# A nanobody at the surface of a fungal ubiquitin-like protease domain

A glutamate on one of the target's helices sits against the nanobody's second binding loop, CDR2, meeting both its backbone and its side chains. The target is a ubiquitin-like protease family profile domain-containing protein from Eurotiomycetidae, and the sequence here may be just one domain of it.

Target sequence: MASHSMSREDIAKQYENYSIYVMLSSRGANPGFHWGIFIPTKTPDGHLWHATNREGGWKLDQRPSKNVPYSLSLVLAHKIGSVNNANWQTCIDTLNGIPAGPHPSPNTGETFSCRTWVKDAIIALEKNGIITLSKSIARIEETLLDAAAGYKDDVEVGGKIAKVKNSQI

Starting nanobody: QWQLVESGGGLVQAGGSLRLSCTASGFPLSTYIPGWYRQTAGNEREWVAFIRLRGGRVYADSVKGRFTISRDNAKNTVYLQMNSLKPEDTAVYYCATEDPLEPGLFSWGQGTPVTVSS

Co-folded model of the target and the binder:
Amino acid sequence: MASHSMSREDIAKQYENYSIYVMLSSRGANPGFHWGIFIPTKTPDGHLWHATNREGGWKLDQRPSKNVPYSLSLVLAHKIGSVNNANWQTCIDTLNGIPAGPHPSPNTGETFSCRTWVKDAIIALEKNGIITLSKSIARIEETLLDAAAGYKDDVEVGGKIAKVKNSQI
Amino acid sequence: QWQLVESGGGLVQAGGSLRLSCTASGFPLSTYIPGWYRQTAGNEREWVAFIRLRGGRVYADSVKGRFTISRDNAKNTVYLQMNSLKPEDTAVYYCATEDPLEPGLFSWGQGTPVTVSS
């Protein structure tokens, strides 16, 4: 079978502008994934939201980026919905309003993490009419983790690029 | 202070070899994803090679089979061994790292020029 590296253009083409992606990134030998939300606006350009604890406490890092699709740690980007002109500002306000800890998730009771931030964000996006969920948040998490865990070694050891899934979660 | 310092660039004849080094200071390279990039005048910076936390190596098609990326975590250093160099490999080579917990946010070295004469 052919081995190849994809160009940056080929990587960017996998993303749909104004689709909402959950991003799961490898933490190397550490268990679990780093979780974030990315909305491309003109691929590879877009906007990233994720909770981060790099600076001695949890905070929401939300920023424009030209490079998130090119992240070397990325394992899986999975579409969960999309936005349009009518609900774009509501989507932004929803995501910016999700607390970045330190308290447990109000929706699941779990200890705060980048994962629970994203789960809370998904629930809020549905509550505000931005996306429609066909499964519980627990089932969505299981689907995302199974897909990412099944592909992590292909990326980390096998040298493959991240998988981008545009199908219904 | 957190920084990346490249070395090993220079002038070499086509068919020759060079080894670039990039030493990190102020942070352990073992938890970051280092890579090499290059840039020619008037063009965007392009990736060349990188090595993931668990050892997966990725190369641009134009260098595959000729360049080898490696790292030595004890020396906090990443290397690019460049063999069978061609004039088309002439560029400024940059070391960069990504923190896997800050997707898409790269830290860059100052670059080291490589010139391959025909």

All structures are computed, and each change in binding reflects a prediction model's assessment of the interface, with nothing measured. Residues are numbered sequentially along each chain, without an antibody numbering scheme.

At the start, the binder's CDR2 lies against that glutamate, target E156. Binder I33 and F50 rest on target L72, while CDR3 reaches from target S71 across strands bearing H34, T52 and D61. Both chains have an R54 and a D61, so watch which is meant.

## The CDR3 edge near target R63

Round 1 makes L105Q, and the prediction is essentially no change from the starting design. The leucine only grazes target R63, whereas the glutamine settles against it. Elsewhere, binder E102 loses its hydrogen bond to target T52. The mutation is set aside.

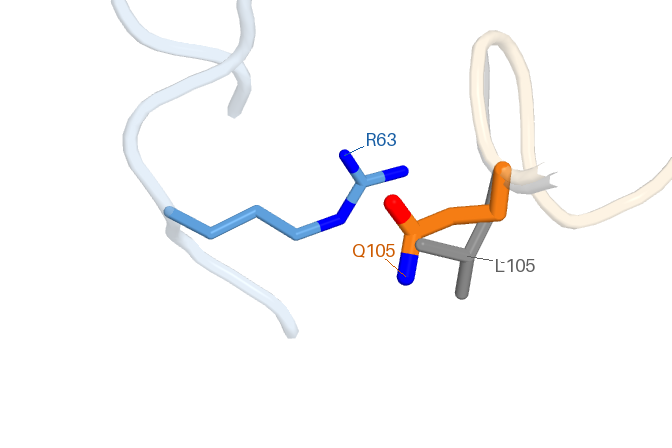
L105Q near target R63, with the old side chain in gray, the new one in orange and the target in blue. Dashes in these pictures mark polar contacts in a single prediction; the description keeps to bonds found in a majority of the models.

## CDR2 and the acidic helix

In round 2, L53K seems to disfavor the modelled complex relative to the starting design. Like leucine, lysine rests on target G28 and hydrogen bonds to target E156 through its backbone, so the local contacts do not explain the decline. Farther off, binder E102 gains a salt bridge to target R54, while CDR3 loses hydrogen bonds to target S73 and T52. Leucine stays.

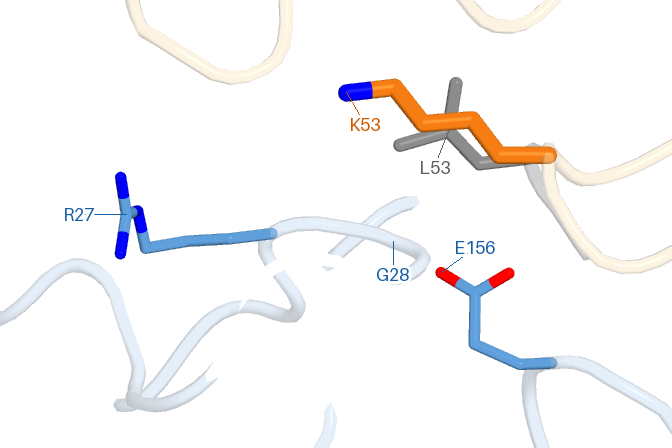
L53K with target R27, G28 and E156.

Round 3 tests binder R54T, and predicted affinity goes down. The arginine forms a salt bridge with target D153 and lies along G28, E156 and V157. Threonine still touches G28 and hydrogen bonds to E156, but the salt bridge goes, as do the backbone hydrogen bonds from binder L53 and G56 to E156. A long, positive side chain probably suits this acidic helix better, and arginine is retained.

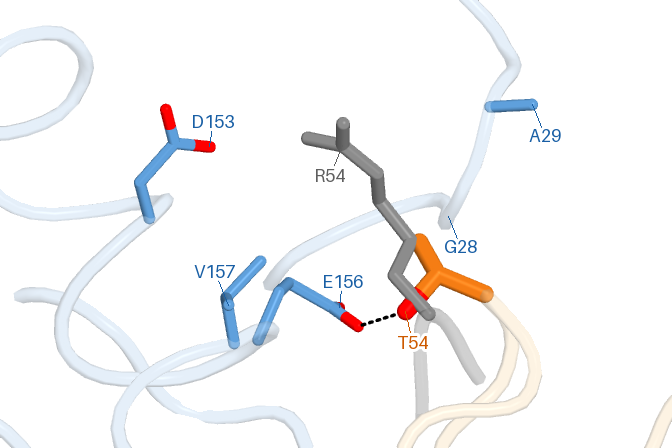
Binder R54T with target G28, A29, D153, E156 and V157.

## CDR3 across the strands

Round 4 brings E102M, a predicted improvement on the starting design. The glutamate hydrogen bonds to target T52 but holds its negative charge close to target D61. Methionine, flexible and uncharged, packs against both. Relief of that repulsion plausibly outweighs the lost hydrogen bond, and this variant becomes the best design so far.

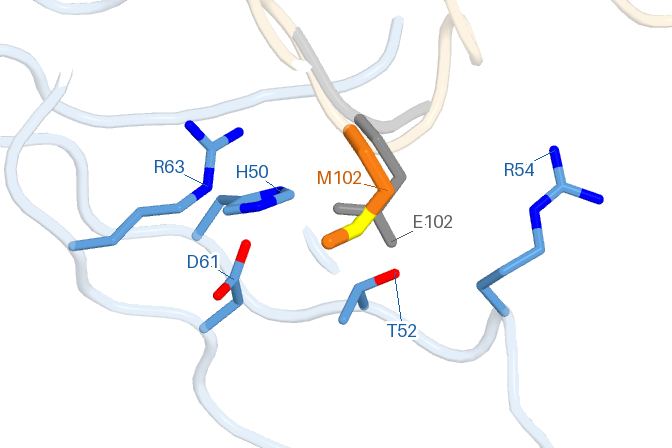
E102M among target H50, T52, R54, D61 and R63.

## Along the CDR2 loop

Relative to the best design so far, R52Y in round 5 is predicted to disfavor complex formation. The arginine hydrogen bonds to the target backbone at L72, V155 and K160, tying separate stretches of chain together. Tyrosine fits against much the same surface without those bonds, and binder residues 53 and 54 lose their backbone bonds to target E156. A lone hydroxyl probably cannot replace arginine's fan of hydrogen bond donors, and the mutation is dropped.

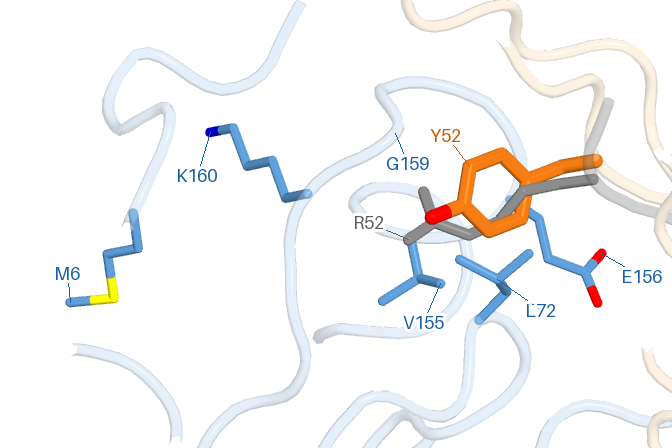
R52Y with target M6, L72, V155, E156, G159 and K160.

Round 6 combines L53P with L105Q, and predicted affinity goes up. Proline keeps the contact with target G28 but gives up leucine's contact with R27 and its backbone bond to E156. Next door, binder R54 trades its own backbone bond to E156 for a salt bridge. Binder residue 105 only brushes target R63, before and after.

Proline restricts the backbone and may hold CDR2 in a useful shape. The neutral result for L105Q in round 1 points toward the proline, although L53P is never tested alone. Both mutations carry forward.

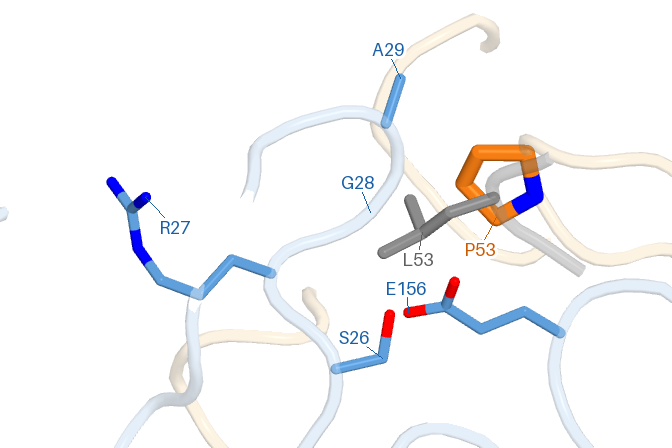
L53P with target S26, R27, G28, A29 and E156.

Round 7 makes R57H, a predicted step back from the best design so far. Either side chain merely skims target G159. Binder W47 loses contact with target R8, while binder V58 and F106 gain contacts with target G159 and L72, respectively. These shifts offer no clear explanation, and arginine stays.

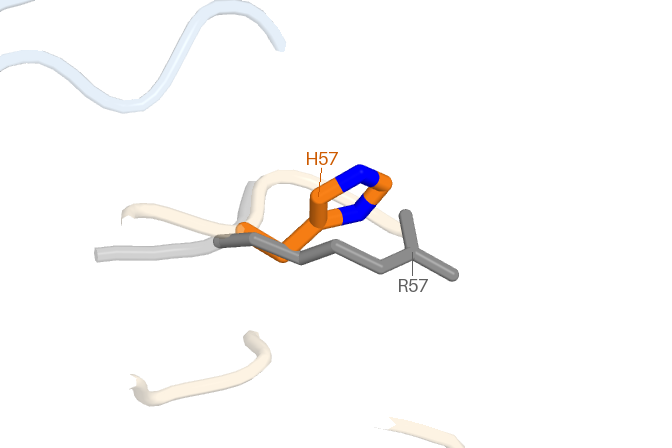
R57H, with no target residue close enough to be drawn.

In round 8, P53S seems to disfavor the modelled complex. Serine exchanges proline's packing on target G28 for a hydrogen bond to target E156, and binder R54 loses its salt bridge to that glutamate. This fits the idea that proline helps position its neighbor, and proline is kept.

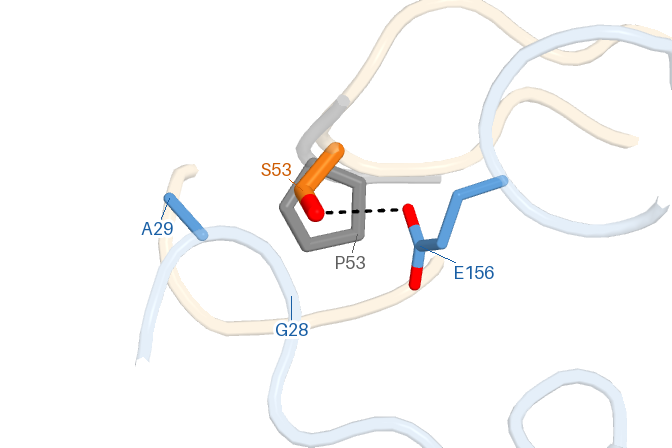
P53S with target G28, A29 and E156.

## CDR1, behind the contact surface

Round 9 tests binder P34A, and predicted affinity rises. Neither proline nor alanine makes lasting contact with the target. The only new feature is that binder R54 sits near the similarly charged target K152, which does not explain a gain. An effect on the nanobody's own shape is possible. Alanine joins the best design so far.

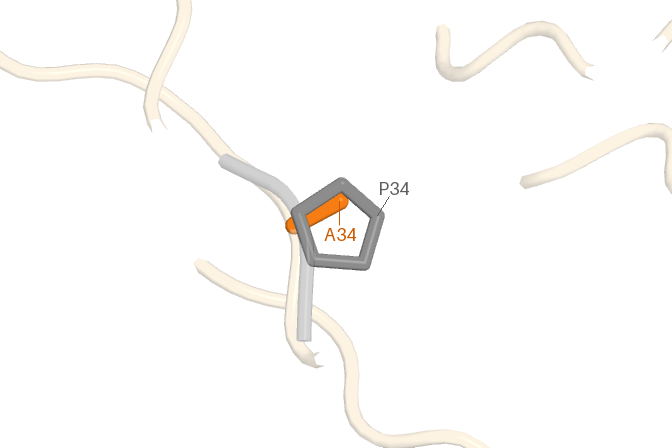
Binder P34A, with no target residue near enough to be drawn.

## The CDR2 arginines

Round 10 brings binder R54P, a large predicted regression from the best design so far. Proline touches target G28 and A29 but cannot form arginine's salt bridges to D153 and E156. Binder G56 also loses its backbone bond to target E156, and binder R52 its bond to target K160. As with threonine, losing the charge probably hurts, and proline may distort the loop as well. The mutation is discarded.

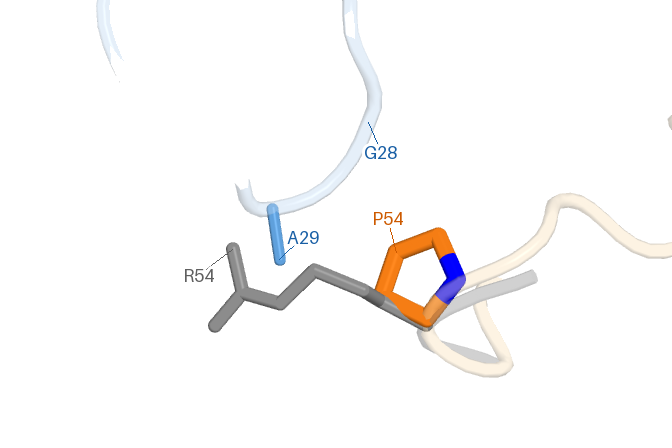
Binder R54P with target G28 and A29, the old binder laid onto the new pose.

Relative to the best design so far, R52T in round 11 is expected to disfavor binding. Threonine contacts target E156 and bonds to its backbone, but arginine's links to target L72, V155 and K160 disappear, along with the backbone bond from binder G56 to E156. Both a bulky and a small replacement fall short, suggesting that reach and hydrogen bonding matter together. Arginine remains.

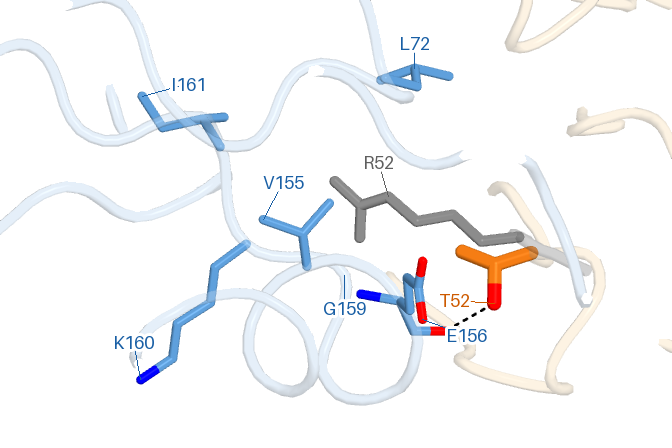
R52T with target L72, V155, E156, G159, K160 and I161.

## CDR3 and its neighboring loops

Round 12 pairs I33R with P103Y, and predicted affinity falls sharply. Binder R33 keeps isoleucine's contacts with target L72 and S73 and adds hydrogen bonds and a salt bridge to target E156, while binder R54 loses its bridge to that residue. Binder P103 rests on target H34 and makes a backbone bond to R63. Tyrosine loses that bond and reaches farther in, among target M23, G36, L48, H50 and V68.

The arginines may compete for E156, or the tyrosine may crowd the strands, but this round cannot separate the effects. Neither mutation is kept.

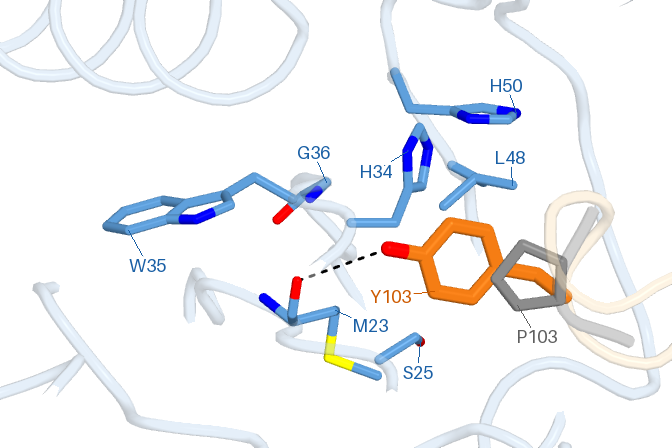
P103Y among target M23, S25, H34, W35, G36, L48 and H50.

Round 13 makes Q105W, with essentially no predicted change from the best design so far. Tryptophan lies against target R63, which glutamine hardly reaches, and binder M102 loses contact with target H50. As in round 1, closer packing on R63 brings no evident benefit, so glutamine stays.

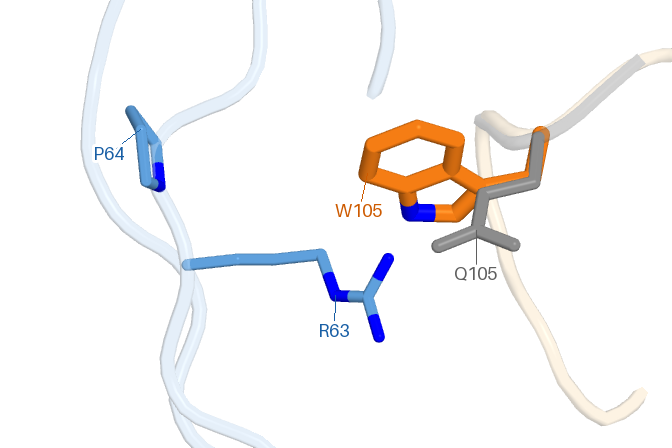
Q105W with target R63 and P64.

In round 14, P53G together with G104E seems to strongly disfavor the modelled complex. Glycine at binder position 53 loses most of proline's contact with target G28. At position 104, where glycine scarcely meets the target, glutamate hydrogen bonds to target S65 and the backbone of K66, N67 and V68. Meanwhile, binder E98 loses its hold on target S71 and L72. A looser CDR2, a displaced CDR3 or both could be responsible, and the pair is dropped.

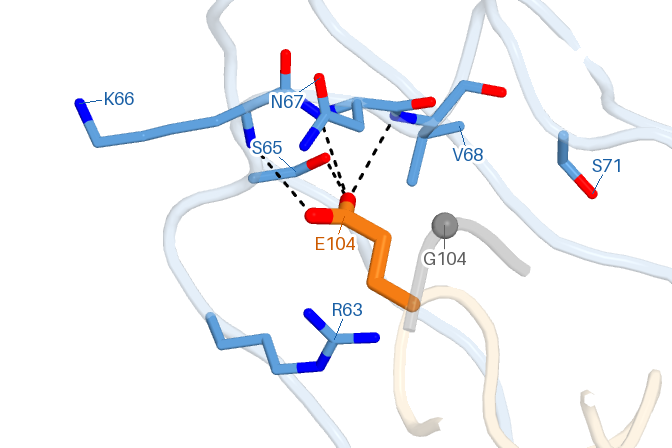
G104E with target R63, S65, K66, N67, V68 and S71.

Round 15 tests E98T, and predicted affinity drops steeply. The glutamate packs against target S71 and hydrogen bonds to it and to the backbone of L72. Threonine keeps no stable contact, probably because it is too short to reach that loop. The same contacts vanish in round 14, which supports their importance. Glutamate is retained.

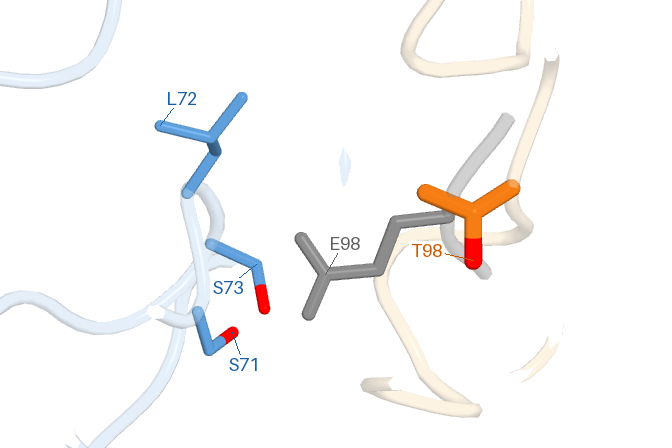
E98T with target S71, L72 and S73.

## The interface as a whole

The best design overall carries P34A, L53P, E102M and L105Q. Its predicted interface is confident and ranks far above that of the starting nanobody.

Final nanobody: QWQLVESGGGLVQAGGSLRLSCTASGFPLSTYIAGWYRQTAGNEREWVAFIRPRGGRVYADSVKGRFTISRDNAKNTVYLQMNSLKPEDTAVYYCATEDPLMPGQFSWGQGTPVTVSS

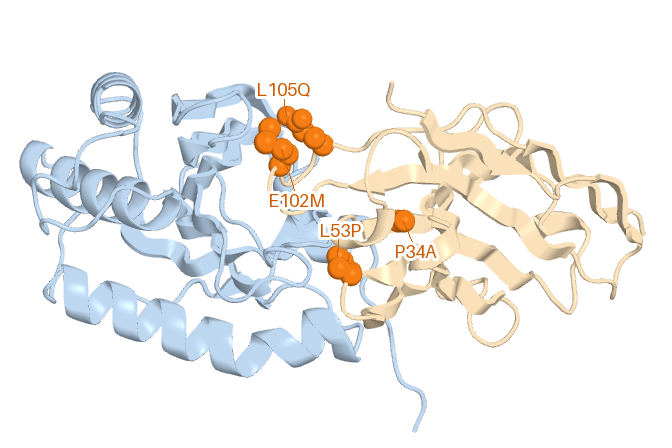
The whole final complex, with the target in pale blue, the binder in pale orange and the side chains that differ from the start as orange spheres.

The predictions favor a binder anchored by long, charged side chains: R52 bonding to the target backbone, R54 pairing with target D153 and E156, and E98 holding the target loop at S71 and L72. They also favor proline at binder position 53 and an uncharged methionine at 102, near target D61. Alanine at 34 and arginine at 57 are preferred for reasons the contacts do not reveal, while position 105 tolerates quite different side chains.

The predictions argue against shortening the anchors or removing their charge, and against lysine or serine at binder position 53. They also disfavor I33R with P103Y and P53G with G104E, each judged only as a pair. Both pairs add hydrogen bonds while disturbing an anchor, which suggests that new contacts on this target count for less than keeping the anchors in place.